# Antibody Fv mutants against an MmcQ-like protein

The target is an MmcQ-like protein: MNLETYYEYCLSKKGASEHFPFDEDTLVFKVGGKMFALSSLLQWEKNEPSVNLKCDPERAQELRAEYDDIKPGFHMSKVHWNTIALNGSLSNTLIKELIDHSYELVFKSLTKKIQNEIIELEN

The starting Fv, numbered sequentially along its heavy (H:) and light (L:) chains: VH: QVQLVQSGAEVKKPGASVKVSCKASGYNFIQYYMEWVRQAPRQGLEWMGEITPRHGRTRLNQKFKDRVTMTRDTSTSTVYMELSSLRSEDTAVYYCARDGLINVPKYWGQGTLVTVSS VL: DIVMTQTPLSLSVTPGQPASISCRSSQSLLDLDDTSQLYWYLHKPGQPPQLLIYEASNRASGVPDRFSGSGSGTDFTLKISRVEAEDVGVYYCMQNLGRQYTFGGGTKVEIK

Computed backbone of the complex, before any changes:
Amino acid sequence: MNLETYYEYCLSKKGASEHFPFDEDTLVFKVGGKMFALSSLLQWEKNEPSVNLKCDPERAQELRAEYDDIKPGFHMSKVHWNTIALNGSLSNTLIKELIDHSYELVFKSLTKKIQNEIIELEN
Amino acid sequence: QVQLVQSGAEVKKPGASVKVSCKASGYNFIQYYMEWVRQAPRQGLEWMGEITPRHGRTRLNQKFKDRVTMTRDTSTSTVYMELSSLRSEDTAVYYCARDGLINVPKYWGQGTLVTVSS
Amino acid sequence: DIVMTQTPLSLSVTPGQPASISCRSSQSLLDLDDTSQLYWYLHKPGQPPQLLIYEASNRASGVPDRFSGSGSGTDFTLKISRVEAEDVGVYYCMQNLGRQYTFGGGTKVEIK
């Protein structure tokens, strides 16, 4: 998956916005003020792109066991986050599914008020 | 029940190698990472590295990188740690440990005493 | 490498009394989601190590509620509200934020 496809897909999620909360390098997508996808632009430039995505703990363990390109979250909770290589053997379909999963987990963690505000957004 | 059974104690001379085995049972062997941790006499715990059982990939403590090899045999549900060029300071109890869902060591083997005597 | 420093090196505790163990890291253990990647292990005599606390403050499955962890960033504490004879052993903090796991030097807990 290339940077443009990754960027556009994350931004297509309802209520998603891009941020650089830590430095100029760490591209973060948020929904309702909470992070659902994090990636290093420097690692994209080096052709070593990876993304941190939130994941259900049992599913995360299964994914890590199945795929070498899916590892415990780097600089994240290893219970709740995976680091996913985007330049390896994982299909774009699977990567998008994992982005969706992360977005849904983060969205469901928001207050009902914030969830309703996002649902009512245009597009 | 998760069980990790390690090979028996070994006595080695400086410069030799040792290979410790860890046989896993009670779970799907390929689903969880395996860690190796040692403890020298009167010292604390020291992480040596990990292996992914499905693919056999390793992540090693840089202190040991040139002397340690970790392998597995999926047909016997067994992981191995081999330490070469042994020194007296390598005298320790060596543990294998399976990660839990929180991805840190949770289920430990009984330990294997390796004694390196000059 | 992230260095983990534990104090005290040993404790001698009357049964039923509280105990407190300190762990300090050489750099912040906060991950990017503001969770501290700090773990506590107990190594009892004649047994393999066991996980007590994960992510600074969460008890592992089967760990009694007399054990509690606190702290954030660089300074962490393990507390035992009432020490029992079965709590004898060496307690280790461990970090899992960096590239390698590193353990503290250990705190030995004994019964008076």
């Amino acid at each position: 998956m290339n940077l443009e496809t990754y960027y556009e897909y994350c931004l297509s999620k309802k209520g998603a916005s891009e941020h650089f909360p830590f430095d100029e390098d760490t591209l973060v997508f948020k929904v309702g003020g909470k992070m659902f996808a994090l990636s290093s632009l420097l690692q994209w430039e080096k052709n070593e792109p990876s993304v941190n995505l939130k994941c259900d703990p049992e599913r995360a363990q299964e994914l890590r066991a199945e795929y070498d390109d899916i590892k415990p979250g780097f600089h994240m909770s290893k219970v709740h986050w995976n680091t996913i290589a985007l330049n390896g053997s994982l299909s774009n379909t699977l990567i998008k599914e994992l982005i969706d999963h992360s977005y849904e987990l983060v969205f469901k963690s928001l207050t009902k008020k914030i969830q309703n505000e996002i649902i009512e957004l245009e597009n | 029940q998760v069980q990790l059974v390690q090979s028996g104690a070994e006595v080695k001379k400086p410069g030799a190698s040792v290979k410790v085995s860890c046989k896993a049972s009670g779970y799907n062997f390929i689903q969880y990472y395996m860690e190796w941790v040692r403890q020298a006499p009167r010292q604390g715990l020291e992480w040596m590295g990990e292996i992914t059982p499905r693919h056999g990939r390793t992540r090693l403590n840089q202190k040991f990188k040139d002397r340690v090899t970790m392998t597995r045999d999926t047909s016997t549900s067994t992981v191995y740690m081999e330490l070469s060029s042994l020194r007296s300071e390598d005298t320790a109890v060596y543990y294998c440990a399976r990660d839990g869902l929180i991805n840190v060591p949770k289920y430990w083997g009984q330990g294997t005493l390796v004694t390196v005597s000059s | 490498d992230i260095v983990m420093t534990q104090t005290p090196l040993s404790l001698s505790v009357t049964p039923g009394q509280p105990a407190s163990i300190s762990c300090r890291s050489s750099q912040s253990l906060l991950d990017l989601d503001d969770t501290s990647q700090l773990y506590w292990y107990l190594h009892k005599p004649g047994q393999p190590p066991q996980l007590l606390i994960y992510e600074a403050s969460n008890r592992a499955s089967g760990v009694p509620d007399r054990f509690s962890g606190s702290g954030s960033g660089t300074d962490f504490t393990l507390k035992i509200s009432r020490v029992e004879a079965e709590d004898v052993g060496v307690y280790y903090c461990m970090q899992n934020l960096g590239r390698q796991y590193t353990f503290g030097g250990g705190t030995k807990v004994e019964i008076k």

All structures and binding changes here are computed predictions, not experimental observations.

## The heavy-chain loops along a target helix and its neighbors

Applied to the starting design, H:tyrosine 33 to aspartate with L:leucine 97 to valine is predicted to strongly disfavor binding. H:Tyr33 in CDR-H1 originally rests against target Pro72, and L:Leu97 in CDR-L3 against target His75. The mutant cannot be placed reliably on the target, so its contacts are unknown. Both mutations remove nonpolar surface, and either could be responsible. The starting design remains the current lead.

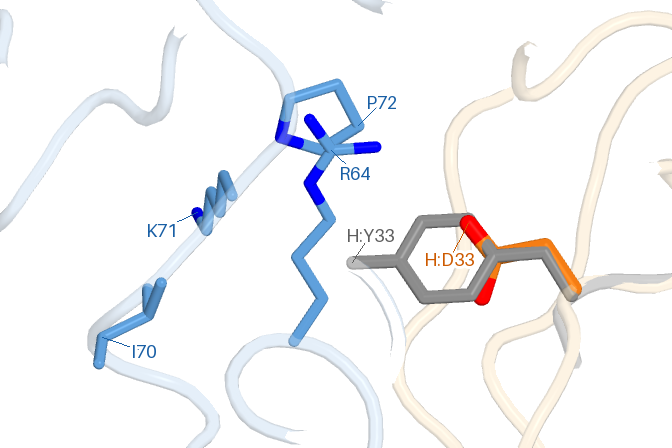
H:tyrosine 33 to aspartate, overlaid on the earlier pose near target Arg64 and Pro72, with the old side chain gray, the new one orange and target residues blue. Here and below, any dashes link polar atoms that lie close in one sampled model; the text counts only contacts that most of the models share.

H:histidine 55 to leucine, paired with L:leucine 97 to valine, seems to diminish predicted affinity. In the current lead, H:His55 of CDR-H2 lies against Asp68 in a target loop. Leucine offers a carboxylate no polar partner, while the shorter valine may fall short of target His75. With no dependable structure for the mutant, both ideas remain inferences.

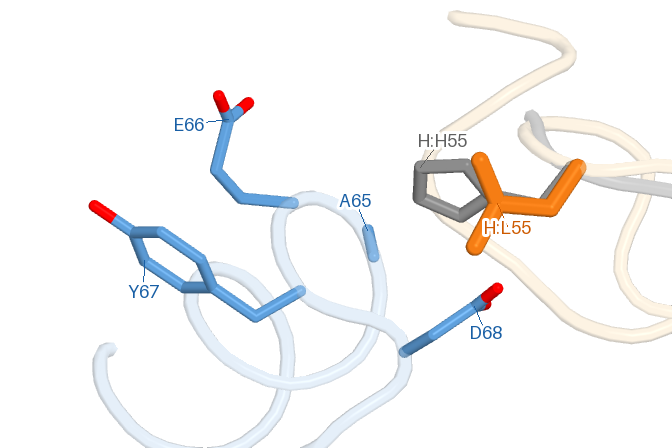
H:histidine 55 to leucine, overlaid on the earlier pose beside target Glu66 and Asp68.

The computed outcome of H:histidine 55 to leucine with H:leucine 101 to valine is a large loss of binding. Besides altering the neighbor of target Asp68, this mutant shortens a CDR-H3 side chain that leans on Glu58 and Gln61 in a target helix. Valine may lack the reach for that surface, but the binding geometry is uncertain and the two effects cannot be separated.

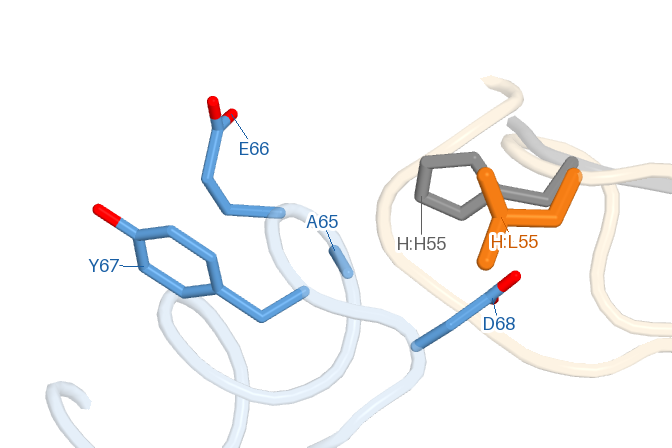
H:histidine 55 to leucine, superimposed on the earlier pose with target Ala65 through Asp68.

Carrying H:glutamine 31 to threonine, the binder forms a modelled interaction far weaker than that of the current lead. H:Gln31 in CDR-H1 hydrogen bonds to target Gln61 through its backbone, which threonine could in principle also do, so the contact does not explain the loss. No trustworthy pose emerges. One possibility is that threonine, branched next to the backbone, shifts the loop's preferred shape.

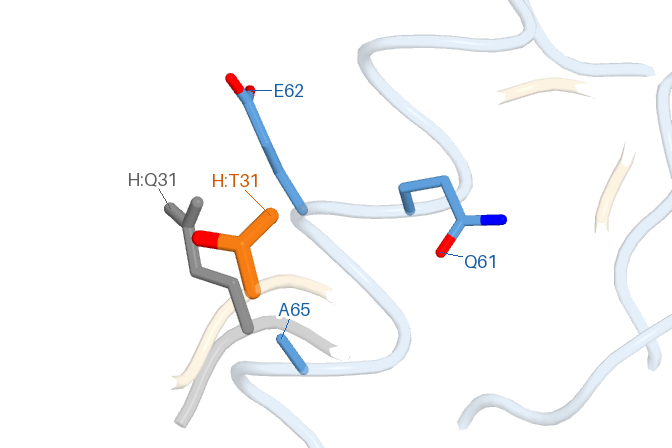
H:glutamine 31 to threonine near target Gln61, Glu62 and Ala65.

H:arginine 54 to glycine appears detrimental to predicted binding. H:Arg54 in CDR-H2 lies along target Glu66, forms a salt bridge with it, and hydrogen bonds to the backbone of target Ala65. Although the mutant's placement is unresolved, glycine has no side chain to do any of this. A positive charge probably suits this acidic helix end.

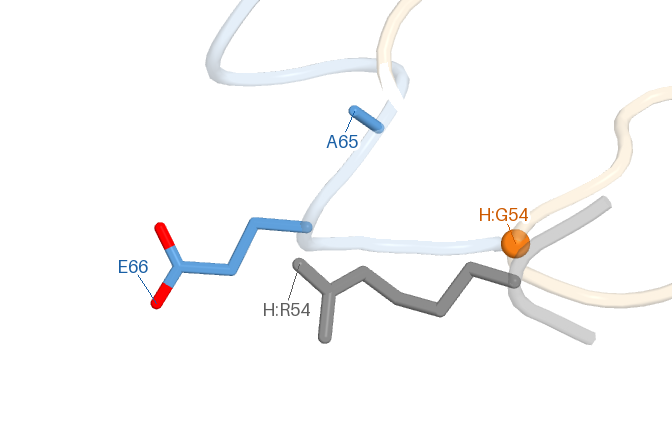
H:arginine 54 to glycine beside target Ala65 and Glu66.

Assessed for binding, the mutant with H:glutamine 31 to arginine and H:histidine 55 to asparagine is expected to bind much less strongly than the current lead. The original residues meet target Gln61 and Asp68, respectively, and their replacements cannot be located with confidence. Arginine may be too bulky, or asparagine too small to replace the histidine ring.

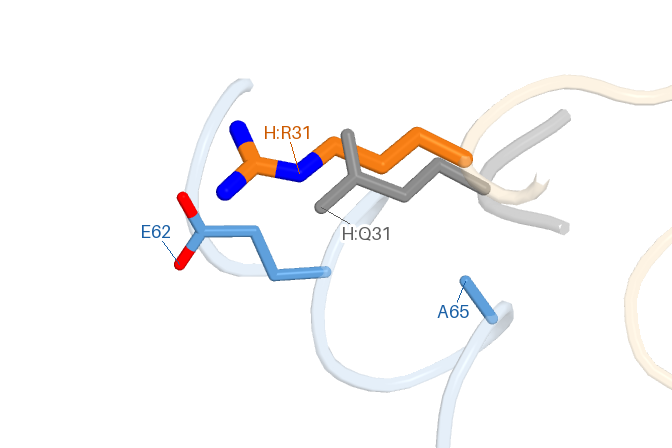
H:glutamine 31 to arginine near target Glu62 and Ala65.

## The heavy chain at target Val79 and the acidic surface

Applied to the current lead, H:isoleucine 102 to threonine favors binding in the prediction. H:Ile102 in CDR-H3 sits against Val79 in a target loop, whereas H:Thr102 only grazes it. Reduced contact does not itself explain a gain, though a smaller, more polar residue may let the loops settle more comfortably. This mutant becomes the current lead.

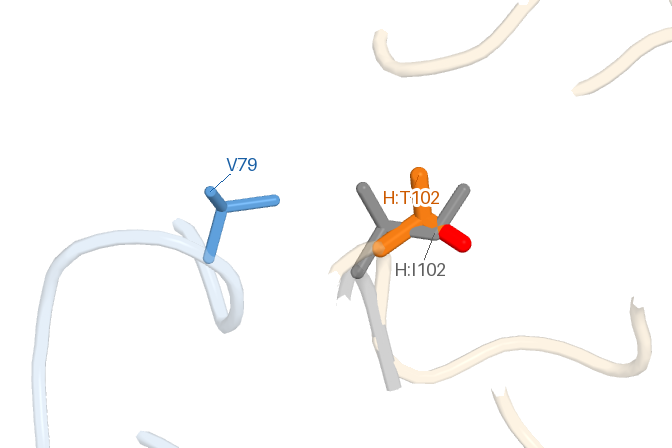
H:isoleucine 102 to threonine next to target Val79.

H:tyrosine 32 to arginine, together with H:arginine 57 to tyrosine, seems to lower computed affinity. H:Arg32 keeps the tyrosine's contact with target Gln61 and adds a hydrogen bond. H:Tyr57 still touches target Asp68 but gives up the salt bridge. Nearby, the backbone bond to target Gln61 passes from H:Gln31 to H:Gly100, and H:Asn103 reaches target Val79, while H:His55 leaves target Asp68 and H:Leu101 leaves target Gln61. The lost charge pair and packing plausibly outweigh the additions.

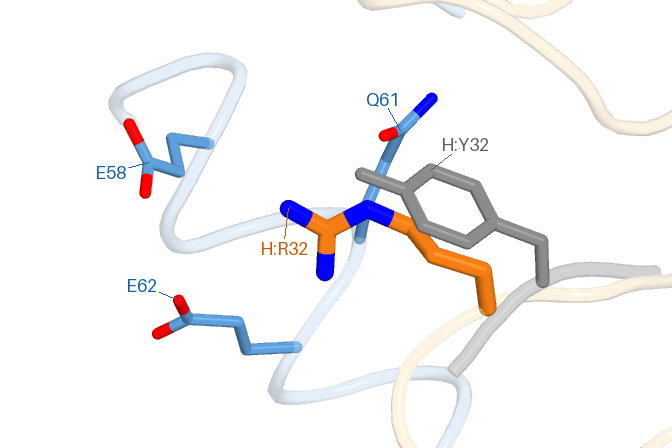
H:tyrosine 32 to arginine facing target Glu58, Gln61 and Glu62.

The predicted outcome of H:arginine 54 to glutamate is a severe loss of binding. The arginine's salt bridge to target Glu66 is no longer possible, and no reliable complex is obtained. Glycine at this position merely removes the attraction, whereas glutamate would set two negative charges together. Both results point to a preference for positive charge.

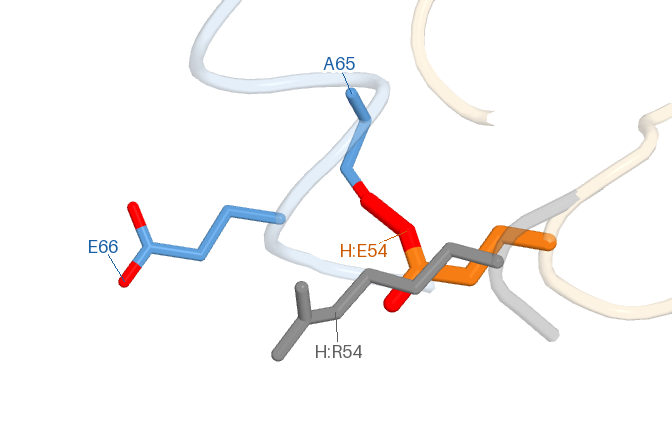
H:arginine 54 to glutamate beside target Ala65 and Glu66.

## Both chains around the target loops at Asp68 and His75

Carrying H:histidine 55 to leucine and L:aspartate 31 to serine, the binder is modelled to hold the target far more weakly than the current lead does. In the lead, H:His55 touches target Asp68 and now also hydrogen bonds to the backbone of target Glu66, which a leucine side chain cannot do. L:Asp31 in CDR-L1 contacts target His75 and Met76 and bonds to the backbone of target Ser77. The mutant has no credible pose, and this pair alone cannot apportion the loss.

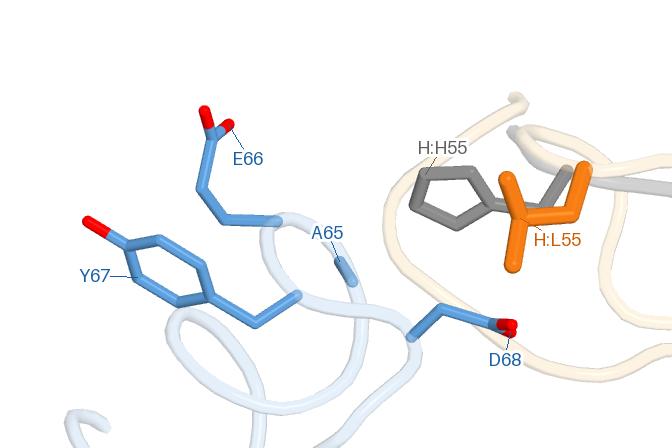
H:histidine 55 to leucine, placed on the earlier pose near target Glu66, Tyr67 and Asp68.

L:asparagine 96 to lysine with L:arginine 99 to glutamine appears highly detrimental to computed binding. In CDR-L3, L:Asn96 lies against target Lys78 and makes a backbone hydrogen bond to it, while L:Arg99 rests on target Phe74. A lysine facing target Lys78 could be repelled, although the mutant's arrangement is undetermined and glutamine may contribute too.

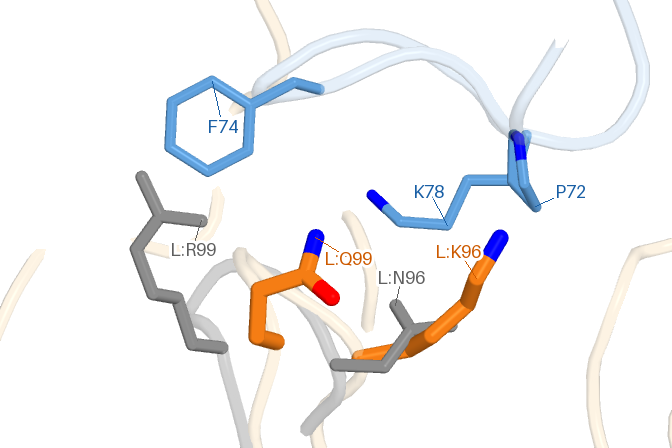
L:asparagine 96 to lysine and L:arginine 99 to glutamine, overlaid on the earlier pose with target Pro72, Phe74 and Lys78.

When binding is assessed for H:tyrosine 33 to aspartate with H:histidine 55 to leucine, the mutant is predicted to bind far less strongly than the current lead. It lacks both the ring that covers target Pro72 and the side chain that bonds to the backbone of target Glu66, and it has no convincing pose. Every mutant containing either mutation fares poorly, but neither is tested alone.

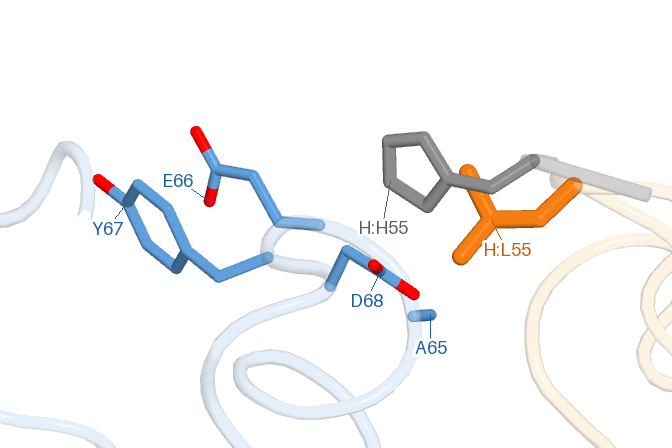
H:histidine 55 to leucine alongside target Ala65 through Asp68.

Applied to the current lead, L:arginine 99 to phenylalanine is binding-neutral in the model. Both side chains lie against target Phe74, suggesting that this contact needs no positive charge and gains little from an aromatic ring. The lead keeps L:Arg99.

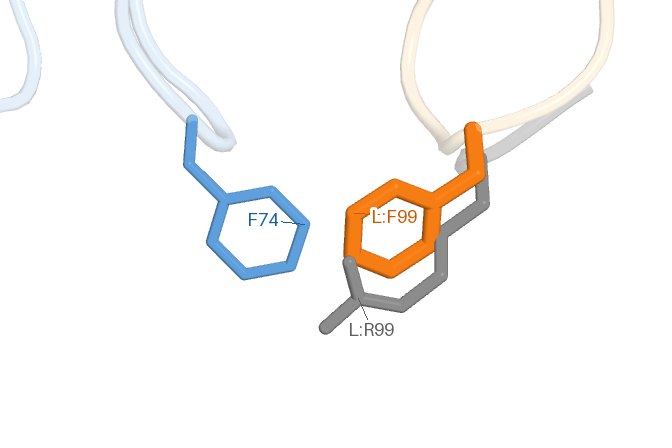
L:arginine 99 to phenylalanine next to target Phe74.

H:glutamine 31 to asparagine, combined with L:aspartate 31 to serine, seems to greatly enhance predicted affinity. H:Asn31 preserves the backbone bond to target Gln61. L:Ser31 stays against target His75 and Met76 but drops the bond to the backbone of target Ser77. L:Asp33 takes over that bond, and both it and L:Thr35 now press against target Ser77. Meanwhile, L:Leu32 loses its packing with target His75, and L:Asp33 with target Met35.

Removing one charge from the acidic CDR-L1 may let it seat better, though the gain cannot be assigned to either mutation. The result also suggests that H:Leu55 is the likelier liability in the earlier pairing with L:Ser31. Both mutations join H:Thr102 in the current lead.

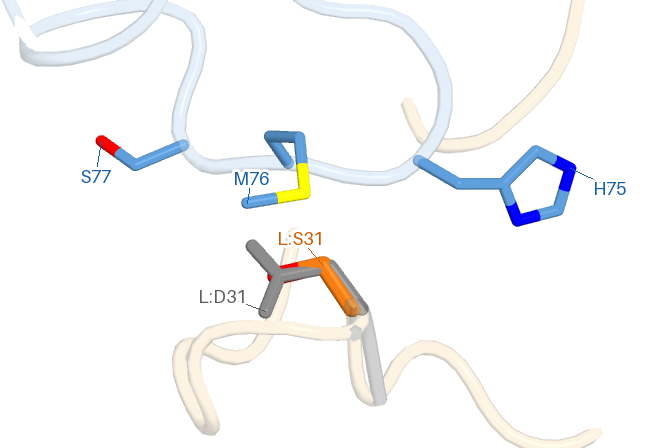
L:aspartate 31 to serine beside target His75, Met76 and Ser77.

## Aromatic and nonpolar contacts across the interface

The modelled outcome of H:tyrosine 33 to proline with L:aspartate 33 to alanine is a major loss of binding. In the current lead, H:Tyr33 contacts target Arg64 and Pro72. L:Asp33 nestles among target Met76, Ser77 and Trp81, hydrogen bonding to the serine's backbone and to the tryptophan. Alanine has no polar group for those bonds, while proline removes the aromatic ring and restricts the backbone. Either could explain the loss, and the mutant's pose is too uncertain to decide.

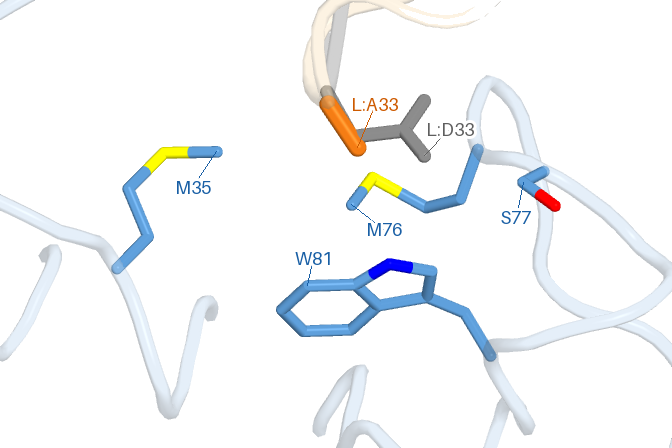
L:aspartate 33 to alanine among target Met35, Met76, Ser77 and Trp81.

Carrying H:histidine 55 to tyrosine, the binder forms a predicted interaction that roughly matches that of the current lead. H:Tyr55 retains the bond to the backbone of target Glu66 and the contact with target Asp68, and adds packing against that glutamate. H:Asn31 reaches target Ala65, but H:Tyr33 and H:Arg57 lose packing with target Arg64 and Asp68, respectively. A ring able to donate a hydrogen bond seems to suffice here. The lead keeps H:His55.

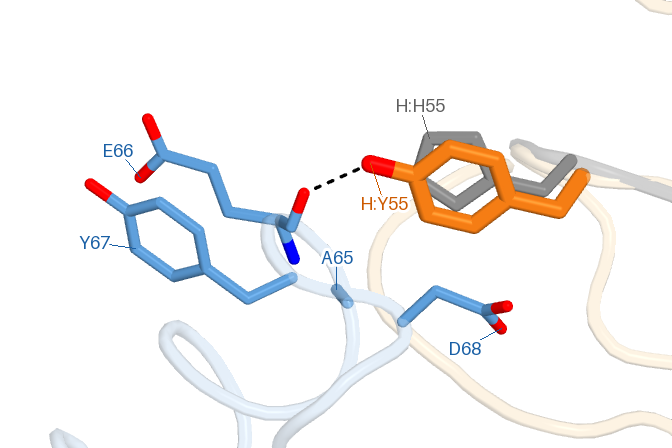
H:histidine 55 to tyrosine near target Glu66 and Asp68.

L:leucine 32 to tyrosine with L:glutamine 37 to methionine appears inconsequential for computed binding. Like leucine, L:Tyr32 sits against target Phe22, Leu38 and Met76 and shares a main-chain hydrogen bond with target His75, which it now also packs against. L:Met37 meets target Ser77 and Lys78, which glutamine only brushes. These additions may be offset as L:Ser31 parts from target His75, L:Tyr54 from target Val79, and H:Tyr33 from target Arg64. Neither mutation is carried forward.

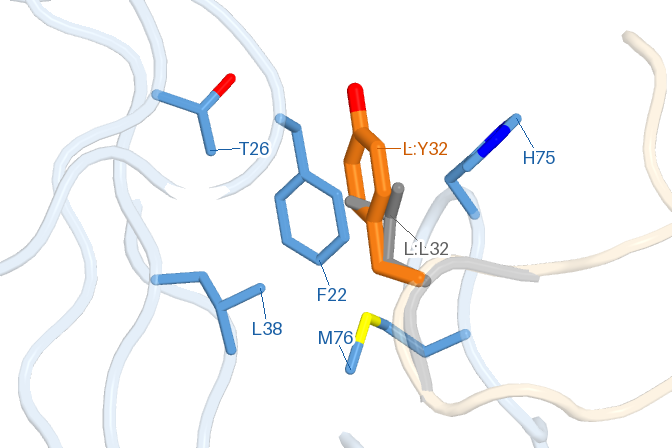
L:leucine 32 to tyrosine among target Phe22, Leu38, His75 and Met76.

## The whole interface

The best design overall carries H:isoleucine 102 to threonine, H:glutamine 31 to asparagine and L:aspartate 31 to serine. It is predicted to bind far better than the starting design, with moderate confidence in the modelled interface.

Its sequence is: VH: QVQLVQSGAEVKKPGASVKVSCKASGYNFINYYMEWVRQAPRQGLEWMGEITPRHGRTRLNQKFKDRVTMTRDTSTSTVYMELSSLRSEDTAVYYCARDGLTNVPKYWGQGTLVTVSS VL: DIVMTQTPLSLSVTPGQPASISCRSSQSLLSLDDTSQLYWYLHKPGQPPQLLIYEASNRASGVPDRFSGSGSGTDFTLKISRVEAEDVGVYYCMQNLGRQYTFGGGTKVEIK

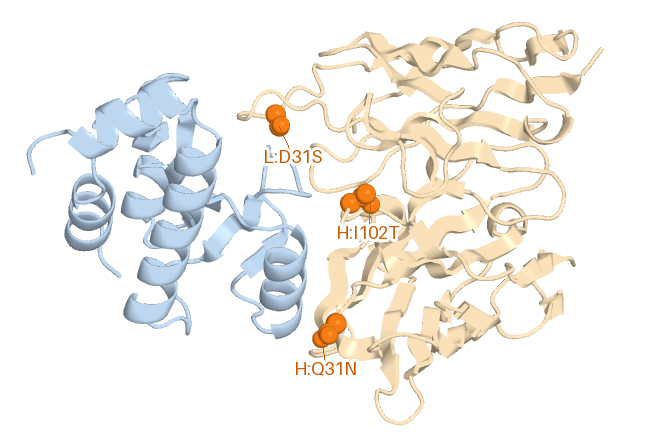
The final complex, with the target pale blue, the binder pale orange and side chains that differ from the start as orange spheres.

On the heavy chain, the predictions favor positive charge facing the target's acidic patch, most clearly H:Arg54 at Glu66 and probably H:Arg57 at Asp68. Between them, position H:55 accepts a hydrogen-bonding ring, either histidine or tyrosine. H:Tyr32 and H:Leu101 cover the target helix around Gln61, while H:Tyr33 and H:Asn103 engage target Arg64 and Pro72. Threonine is preferred to isoleucine at H:102.

On the light chain, they favor a close fit to the target loop from His75 to Val79, with a small polar L:Ser31, whose benefit is seen only together with H:Asn31. Position L:32 takes a sizeable side chain against the target's nonpolar Phe22, Leu38 and Met76. L:Asp33 accepts hydrogen bonds from target Ser77 and Trp81, and L:Glu55, L:Asn96 and L:Leu97 hold target Ser77, Lys78 and His75, respectively. The aromatic replacements tried at L:32 and L:99 bring no evident gain.

The predictions argue most directly against glycine or glutamate at H:54 and threonine at H:31. From paired mutations only, they also caution against leucine at H:55, lysine at L:96, shortening H:Leu101 or L:Leu97, and removing the ring of H:Tyr33 or the carboxylate of L:Asp33.